# Nanobody swaps against an Oceanospirillales cyclic nucleotide-binding domain-containing protein

Target sequence: MSDEEDVFLVLRRVLETMAPLKEKDWLEMRPHLRKEAYGKGEVVLEAGQLAGRFWFVAQGLMRNVYTTPDGREFNKSFIDAPGFCGAMTELVHGMPSRFSIQALEPTIALSIPIKWYREACDTNVTFDRLARAQAQYLALKKEDREAELLLDDATTRYQQFQKEYPSLEQRIPAYHIAAYMGITEVALSRLKRKLKSQESGES

Starting nanobody, numbered sequentially along the chain: QVQLAESGGGLVQPGGSLRLSCSASGGTDSILFEGWYRQAPGKQRELVASILVSKRGATNYADSVKGRFTISRDNVEKRVYLEMNNLKPEDTAVYYCNALTVTKNYWGQGTQVTVSS

The predicted pose of the binder on its target:
């Protein structure tokens, strides 16, 4: 019971950092939230499916992953709690996600109905402001990621991964990092060895 | 188990300034937010300011203190501060340090702030 109250309080505090949130606004949102727990490896949303919901991740770790027709995986992004997660195509256009969402650790989340979210944004300026803040944040992240992929070499992209996700390298297998960078695990190992040599002055 | 320790309270004249400090020890890696609440006699405890424990350090303030109070965090020393400027008699309260995790809400013992001529 106190655990349930604390997870909702975490969401409330995050929202309060994004825009002013009155008690009445919180009370409008609160009944629509659903607490969900996912085990390590559990698929939260499969590519091609509609969830009808999006998520606030309060604790744990998720990945957004693309899978090619031949079965290769590319990690689009990670959600290291706290943070929001979901398919923008479904949220905006009602279209299925092109990526899957999977828990990489035991994860505690709150799911939010897309139908309620759309109506709330249309009828309550507080939720519209919150939606704008999140959309602007995500757009800037996407711009940085695009520039990284187009302009930066693998060494720079690895260093940017470490900066963006400072705790993740110790929490996930190397192949997830390689899939995020779009390189092989062997190539990542070579790159890490080269950087370690340069840091120790062995060049 | 997170333990919180406040300091910096005291007596100050209206228009004066105080700086509260809070240190966190124990299982601090799970802390998502830190903040300050206050409780005046006969009133409920209310949020004064909160800060997200991250590089961004996003903050939030009660309307009654915006522009006068500033919350900040030293991520290295794991200390949170509340700079209180232009203090008013209605700011008189016991101020509590707070740490929020997914599973538990932790409180310090409180420090008295009194704003009086």
């Amino acid at each position: 019971m106190s655990d349930e109250e604390d997870v909702f309080l975490v969401l409330r505090r995050v929202l309060e950092t994004m825009a002013p949130l009155k008690e009445k606004d919180w009370l409008e949102m609160r009944p629509h939230l659903r607490k969900e727990a996912y085990g390590k490896g559990e698929v939260v949303l499969e590519a091609g499916q509609l969830a009808g919901r999006f998520w606030f991740v309060a604790q744990g770790l998720m990945r957004n992953v693309y899978t090619t027709p031949d079965g290769r995986e590319f990690n689009k992004s990670f959600i290291d709690a706290p943070g929001f997660c979901g398919a923008m195509t479904e949220l905006v256009h009602g279209m299925p996600s092109r990526f899957s969402i999977q828990a990489l650790e035991p994860t505690i989340a709150l799911s939010i109905p897309i139908k309620w979210y759309r109506e709330a944004c249309d009828t309550n300026v507080t939720f519209d402001r919150l939606a704008r803040a999140q959309a602007q944040y995500l757009a800037l992240k996407k711009e940085d990621r695009e520039a990284e992929l187009l302009l930066d070499d693998a060494t720079t992209r690895y260093q940017q991964f470490q900066k963006e996700y400072p705790s993740l390298e110790q929490r996930i297998p190397a192949y997830h990092i390689a899939a995020y960078m779009g390189i092989t695990e062997v190539a990542l190992s070579r790159l890490k060895r080269k950087l370690k040599s340069q840091e120790s002055g062995e060049s | 188990q997170v333990q919180l320790a406040e300091s910096g309270g005291g007596l100050v004249q209206p228009g004066g300034s105080l700086r509260l400090s809070c240190s966190a020890s124990g299982g601090t890696d799970s802390i998502l937010f830190e903040g300050w609440y206050r409780q005046a006699p006969g009133k409920q405890r209310e949020l004064v300011a909160s800060i997200l424990v991250s590089k961004r350090g996003a903050t939030n303030y009660a309307d009654s203190v915006k522009g006068r109070f500033t919350i900040s965090r030293d991520n290295v020393e794991k200390r949170v501060y509340l700079e209180m400027n232009n203090l008013k008699p209605e700011d008189t309260a016991v101020y509590y340090c707070n740490a929020l995790t997914v599973t538990k809400n932790y409180w310090g013992q409180g420090t008295q702030v009194t704003v009086s001529s």

All structures and binding effects described here were inferred by computation, and none was measured.

## 1. F33Q and T59H

The first mutant combined F33Q in CDR1 with T59H in CDR2 and ranked lower than the starting design. F33 had packed against target helix residues R13, V14 and T17, whereas T59 had only grazed T17. The mutant could not be placed confidently on the target. Losing a hydrophobic ring was a plausible cause, but the effects of the two swaps could not be separated.

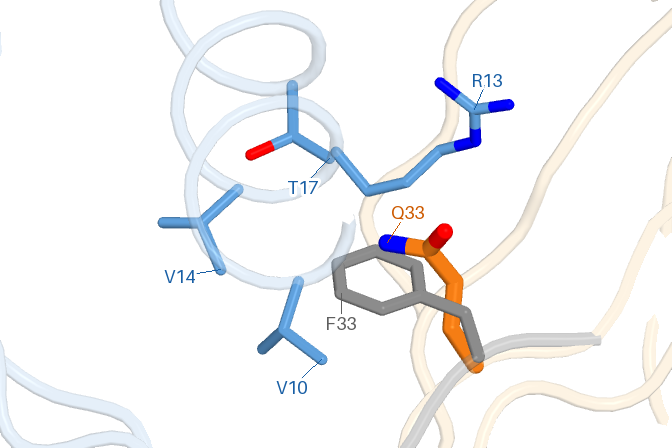
F33Q overlaid on the earlier pose, with the old side chain gray, the new one orange and target V10, R13, V14 and T17 blue. Only one of the repeated predictions is pictured each time, with dashes for its possible hydrogen bonds; the discussion ignores those that don't recur across predictions.

## 2. L32F

L32F in CDR1 scored below the incumbent, still the starting design. Leucine had rested against target V10, and phenylalanine gave no reliable binding pose. Both are hydrophobic, which suggested that the site had too little room for a rigid ring.

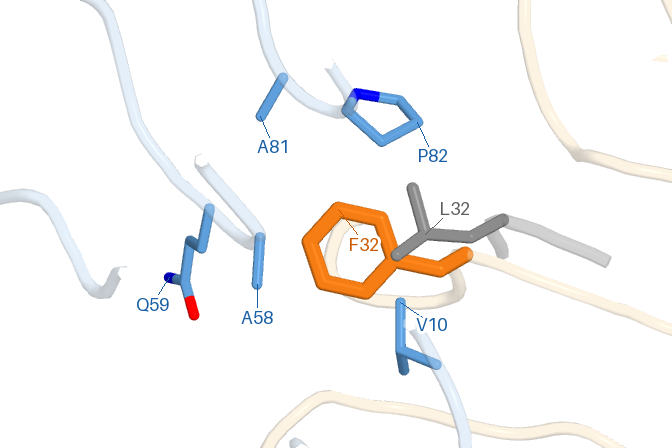
L32F with target V10, A58, Q59, A81 and P82.

## 3. F33S

F33S was predicted to be harmful. With serine in place of the ring that had covered target R13, V14 and T17, the binding mode became uncertain. A small polar side chain was probably a poor partner for the nonpolar parts of those residues.

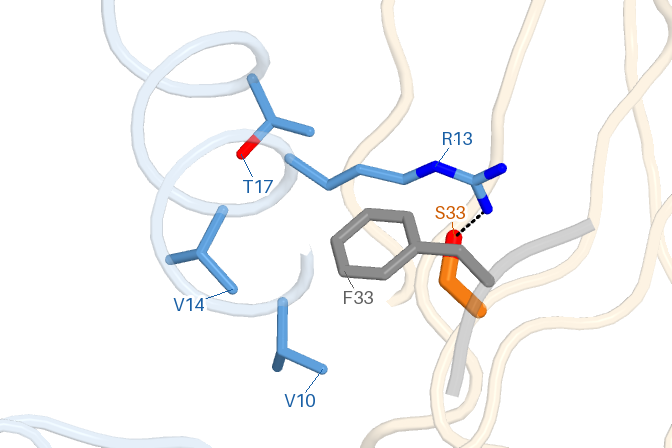
F33S beside target V10, R13, V14 and T17.

## 4. K55Y

The CDR2 swap K55Y ranked about level with the incumbent and was not kept. Lysine had brushed target K163 and P166. Tyrosine packed against P166, as aromatic rings often do with proline, and binder L52 gained contact with target P82. The extra packing brought no clear predicted benefit.

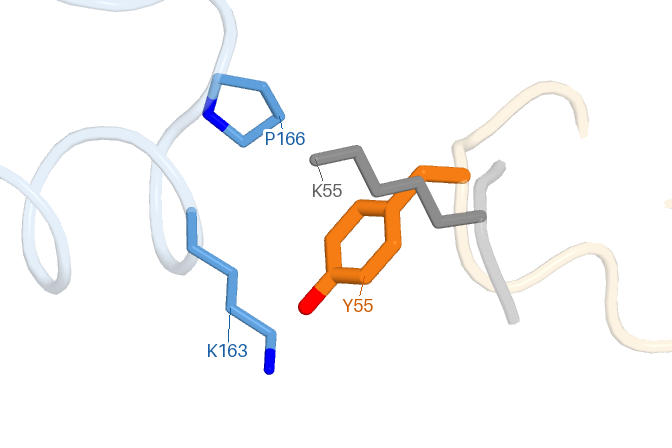
K55Y with target K163 and P166.

## 5. N105D

N105D in CDR3 underperformed in silico. Asparagine had made only marginal contact with target D6 and L9, yet the mutant had no dependable pose. Aspartate has nearly the same shape, so repulsion between its negative charge and target D6 was a reasonable explanation.

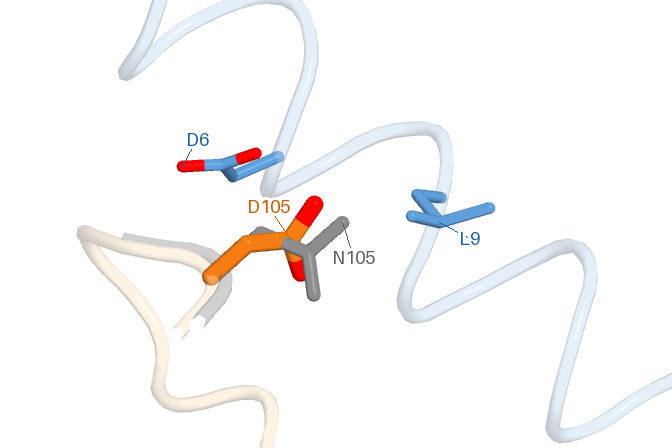
N105D overlaid on the earlier pose, with target D6 and L9.

## 6. R56K

R56K in CDR2 was predicted to be harmless but no improvement, and the incumbent stayed. Arginine and lysine each just reached target Y137. Exchanging one long, positive side chain for another apparently mattered little at so light a contact.

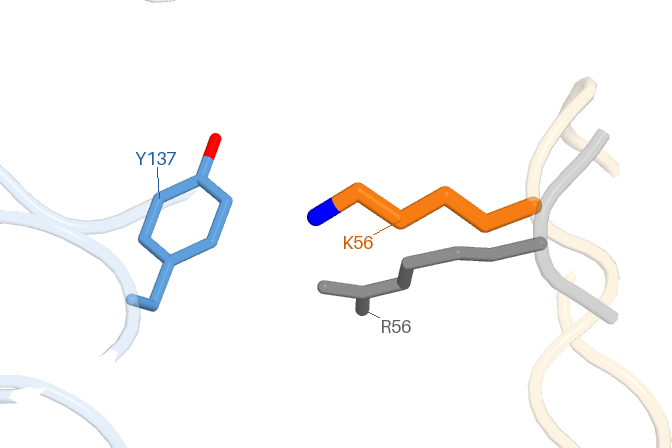
R56K next to target Y137.

## 7. F33D

The F33D mutant ranked lower than the incumbent. The ring's packing against target R13, V14 and T17 gave way to an uncertain pose. Although aspartate can pair with arginine, any attraction to R13 seemingly failed to make up for putting a charge where a hydrophobic group had been.

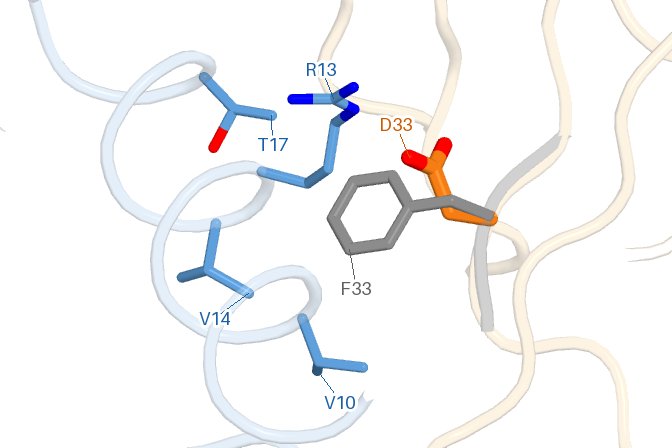
F33D overlaid on the earlier pose, with target V10, R13, V14 and T17.

## 8. V102Q

In CDR3, V102Q was predicted to be harmful. Valine had nestled between V7 on a target helix and the target's strand residues A58, Q59 and I108. No convincing complex emerged with glutamine, whose greater length and polar amide probably did not suit this largely nonpolar pocket.

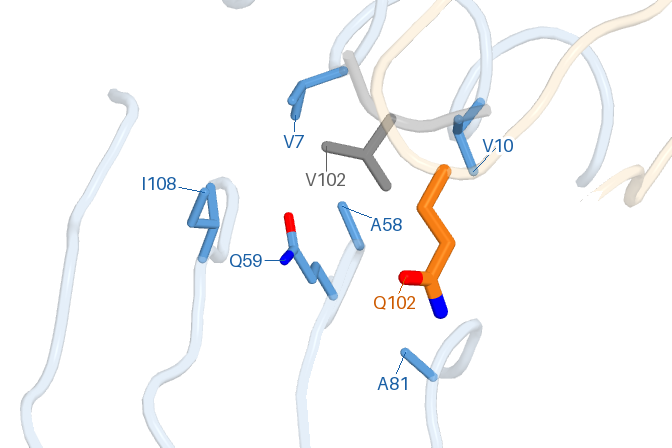
V102Q among target V7, V10, A58, Q59, A81 and I108.

## 9. R56W and N105I

Together, R56W in CDR2 and N105I in CDR3 scored below the incumbent. R56 had lightly touched target Y137, and N105 had skimmed target D6 and L9. Making both positions hydrophobic left the nanobody without a trustworthy placement. Those faint contacts did not explain the result, and either swap could have been responsible.

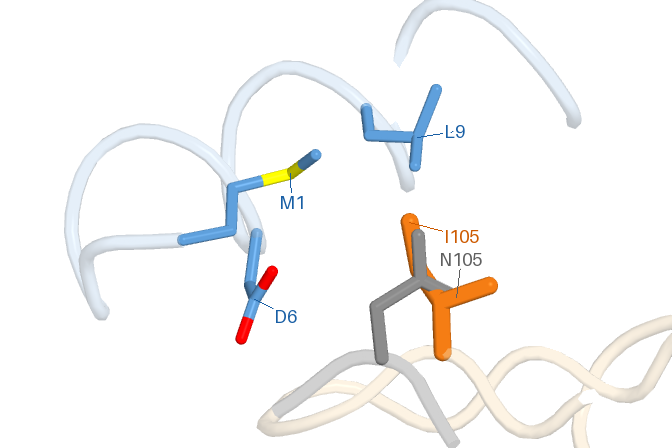
N105I with target M1, D6 and L9.

## 10. F33Y

F33Y underperformed the incumbent in silico. It added only a hydroxyl to the ring lying against target R13, V14 and T17, but the pose was no longer reliable. The site may have tolerated neither extra length nor extra polarity.

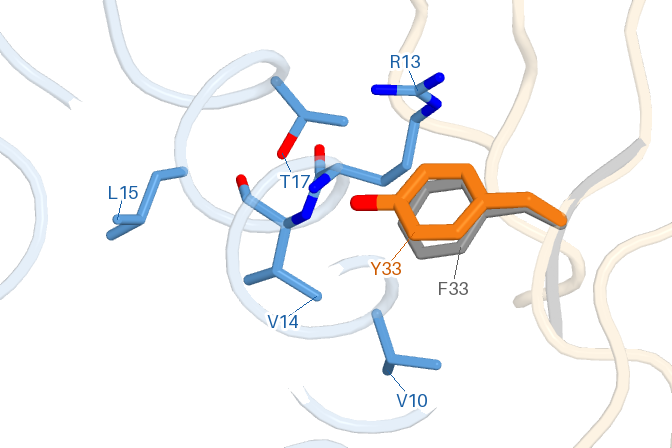
F33Y overlaid on the earlier pose, with target V10, R13, V14, L15 and T17.

## 11. F33A

F33A ranked lower, leaving the starting design as the incumbent. The swap reduced the side chain facing target R13, V14 and T17 to a methyl group, and no well-defined pose resulted. Alanine is nonpolar but presumably offered too little surface to the helix.

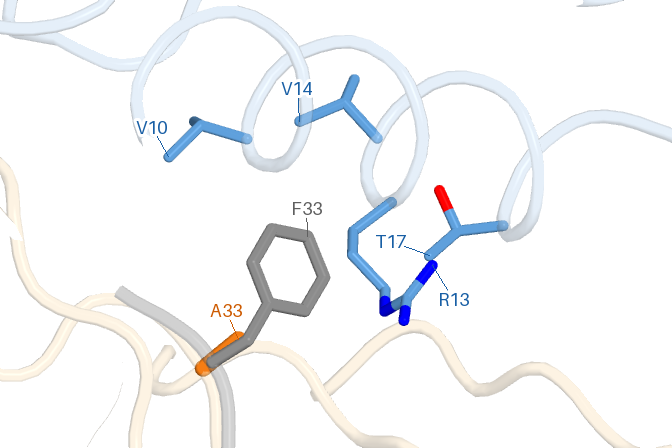
F33A overlaid on the earlier pose, with target V10, R13, V14 and T17.

## 12. L32A

L32A in CDR1 scored above the incumbent and replaced it. Alanine kept the contact that leucine had made with target V10. Elsewhere, binder L52 gained packing against target P82, and binder K55 against target E164. Read alongside L32F, this suggested that less bulk at position 32 let CDR2 settle closer to the target.

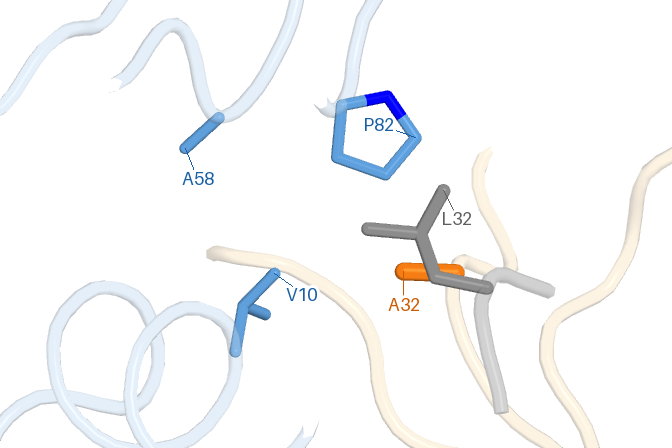
L32A with target V10, A58 and P82.

## 13. K55P

Added to the L32A incumbent, K55P was predicted to be harmful. In this background, lysine had hydrogen-bonded to the backbone of target K163 and packed against E164 and P166. Proline retained only the P166 contact, while binder L100 traded contact with target D6 for R13. The lost hydrogen bond and E164 contact probably mattered, and proline may also have constrained CDR2.

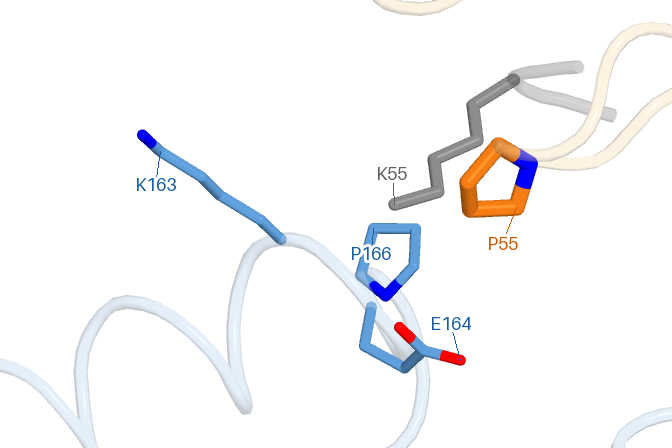
K55P beside target K163, E164 and P166.

## 14. F33V

F33V ranked far higher than the incumbent and was carried forward with L32A. Phenylalanine had packed against target R13, V14 and T17, whereas valine kept only R13. Binder L52 left target P82 and took over V14 and T17. A compact, branched side chain may have preserved hydrophobic packing that alanine and the polar replacements could not, while making room for CDR2 on the helix.

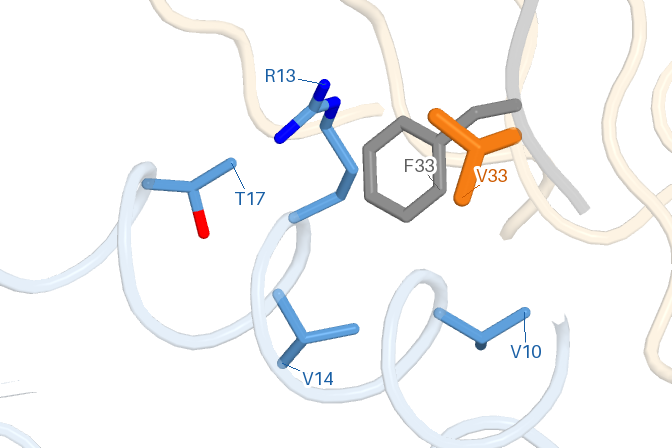
F33V with target V10, R13, V14 and T17.

## 15. L52V and T103S

The pairing of L52V in CDR2 with T103S in CDR3 outperformed the incumbent in silico, and both swaps were kept. Leucine had lain against target V14 and T17, while valine contacted V14 and P82, bridging the helix and a loop. Threonine had grazed target D6, and serine lightly touched both D3 and D6. The altered packing at position 52 offered a possible explanation, but neither swap was tested alone.

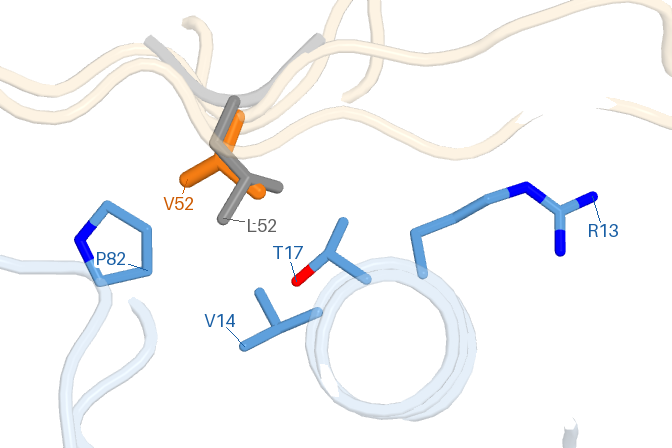
L52V with target R13, V14, T17 and P82.

## 16. T59N

T59N in CDR2 scored about the same as the incumbent and was not adopted. Threonine and asparagine both made only glancing contact with target T17, consistent with a peripheral position that accepted either small polar residue.

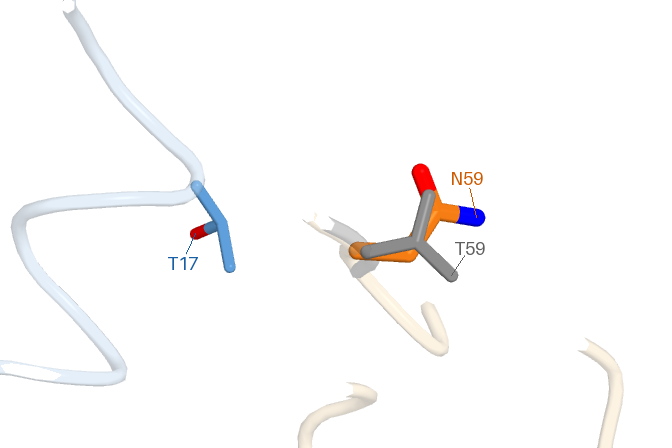
T59N next to target T17.

## The best design and what the predictions favored

The best design was mutant 15, which carried L32A, F33V, L52V and T103S. It ranked far higher than the start and had a confidently predicted interface.

Final sequence: QVQLAESGGGLVQPGGSLRLSCSASGGTDSIAVEGWYRQAPGKQRELVASIVVSKRGATNYADSVKGRFTISRDNVEKRVYLEMNNLKPEDTAVYYCNALTVSKNYWGQGTQVTVSS

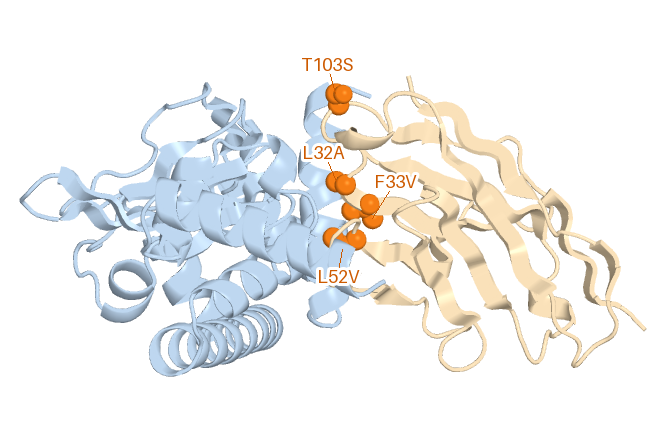
The final complex, with the target pale blue, the binder pale orange and side chains that differ from the start as orange spheres.

The predictions favored compact nonpolar side chains along the target helix: binder A32 against V10, V33 against R13, and V52 between V14 and loop residue P82, although V52 was tested only with S103. In CDR3, binder L100 covered target L9 and V10, while binder V102 packed against target V7, A58 and Q59 and formed a backbone hydrogen bond with V7.

Polar contacts complemented this packing. Hydrogen bonds joined binder Y37 to target R13 and, through a backbone contact, binder K104 to target D6. Binder K55 formed a salt bridge with target E164, suggesting a role for a long, positive side chain there. Binder L47 lay against target R13, binder R56 against Y137, binder A58 against T17, and binder N60 against E16 and T17. Of these binder positions, only 55 and 56 were varied.

The predictions disfavored phenylalanine at binder position 32, alanine or polar and charged residues at 33, proline at 55, glutamine at 102 and aspartate at 105. Overall, they favored hydrophobic side chains sized to fit the helix over bulkier ones.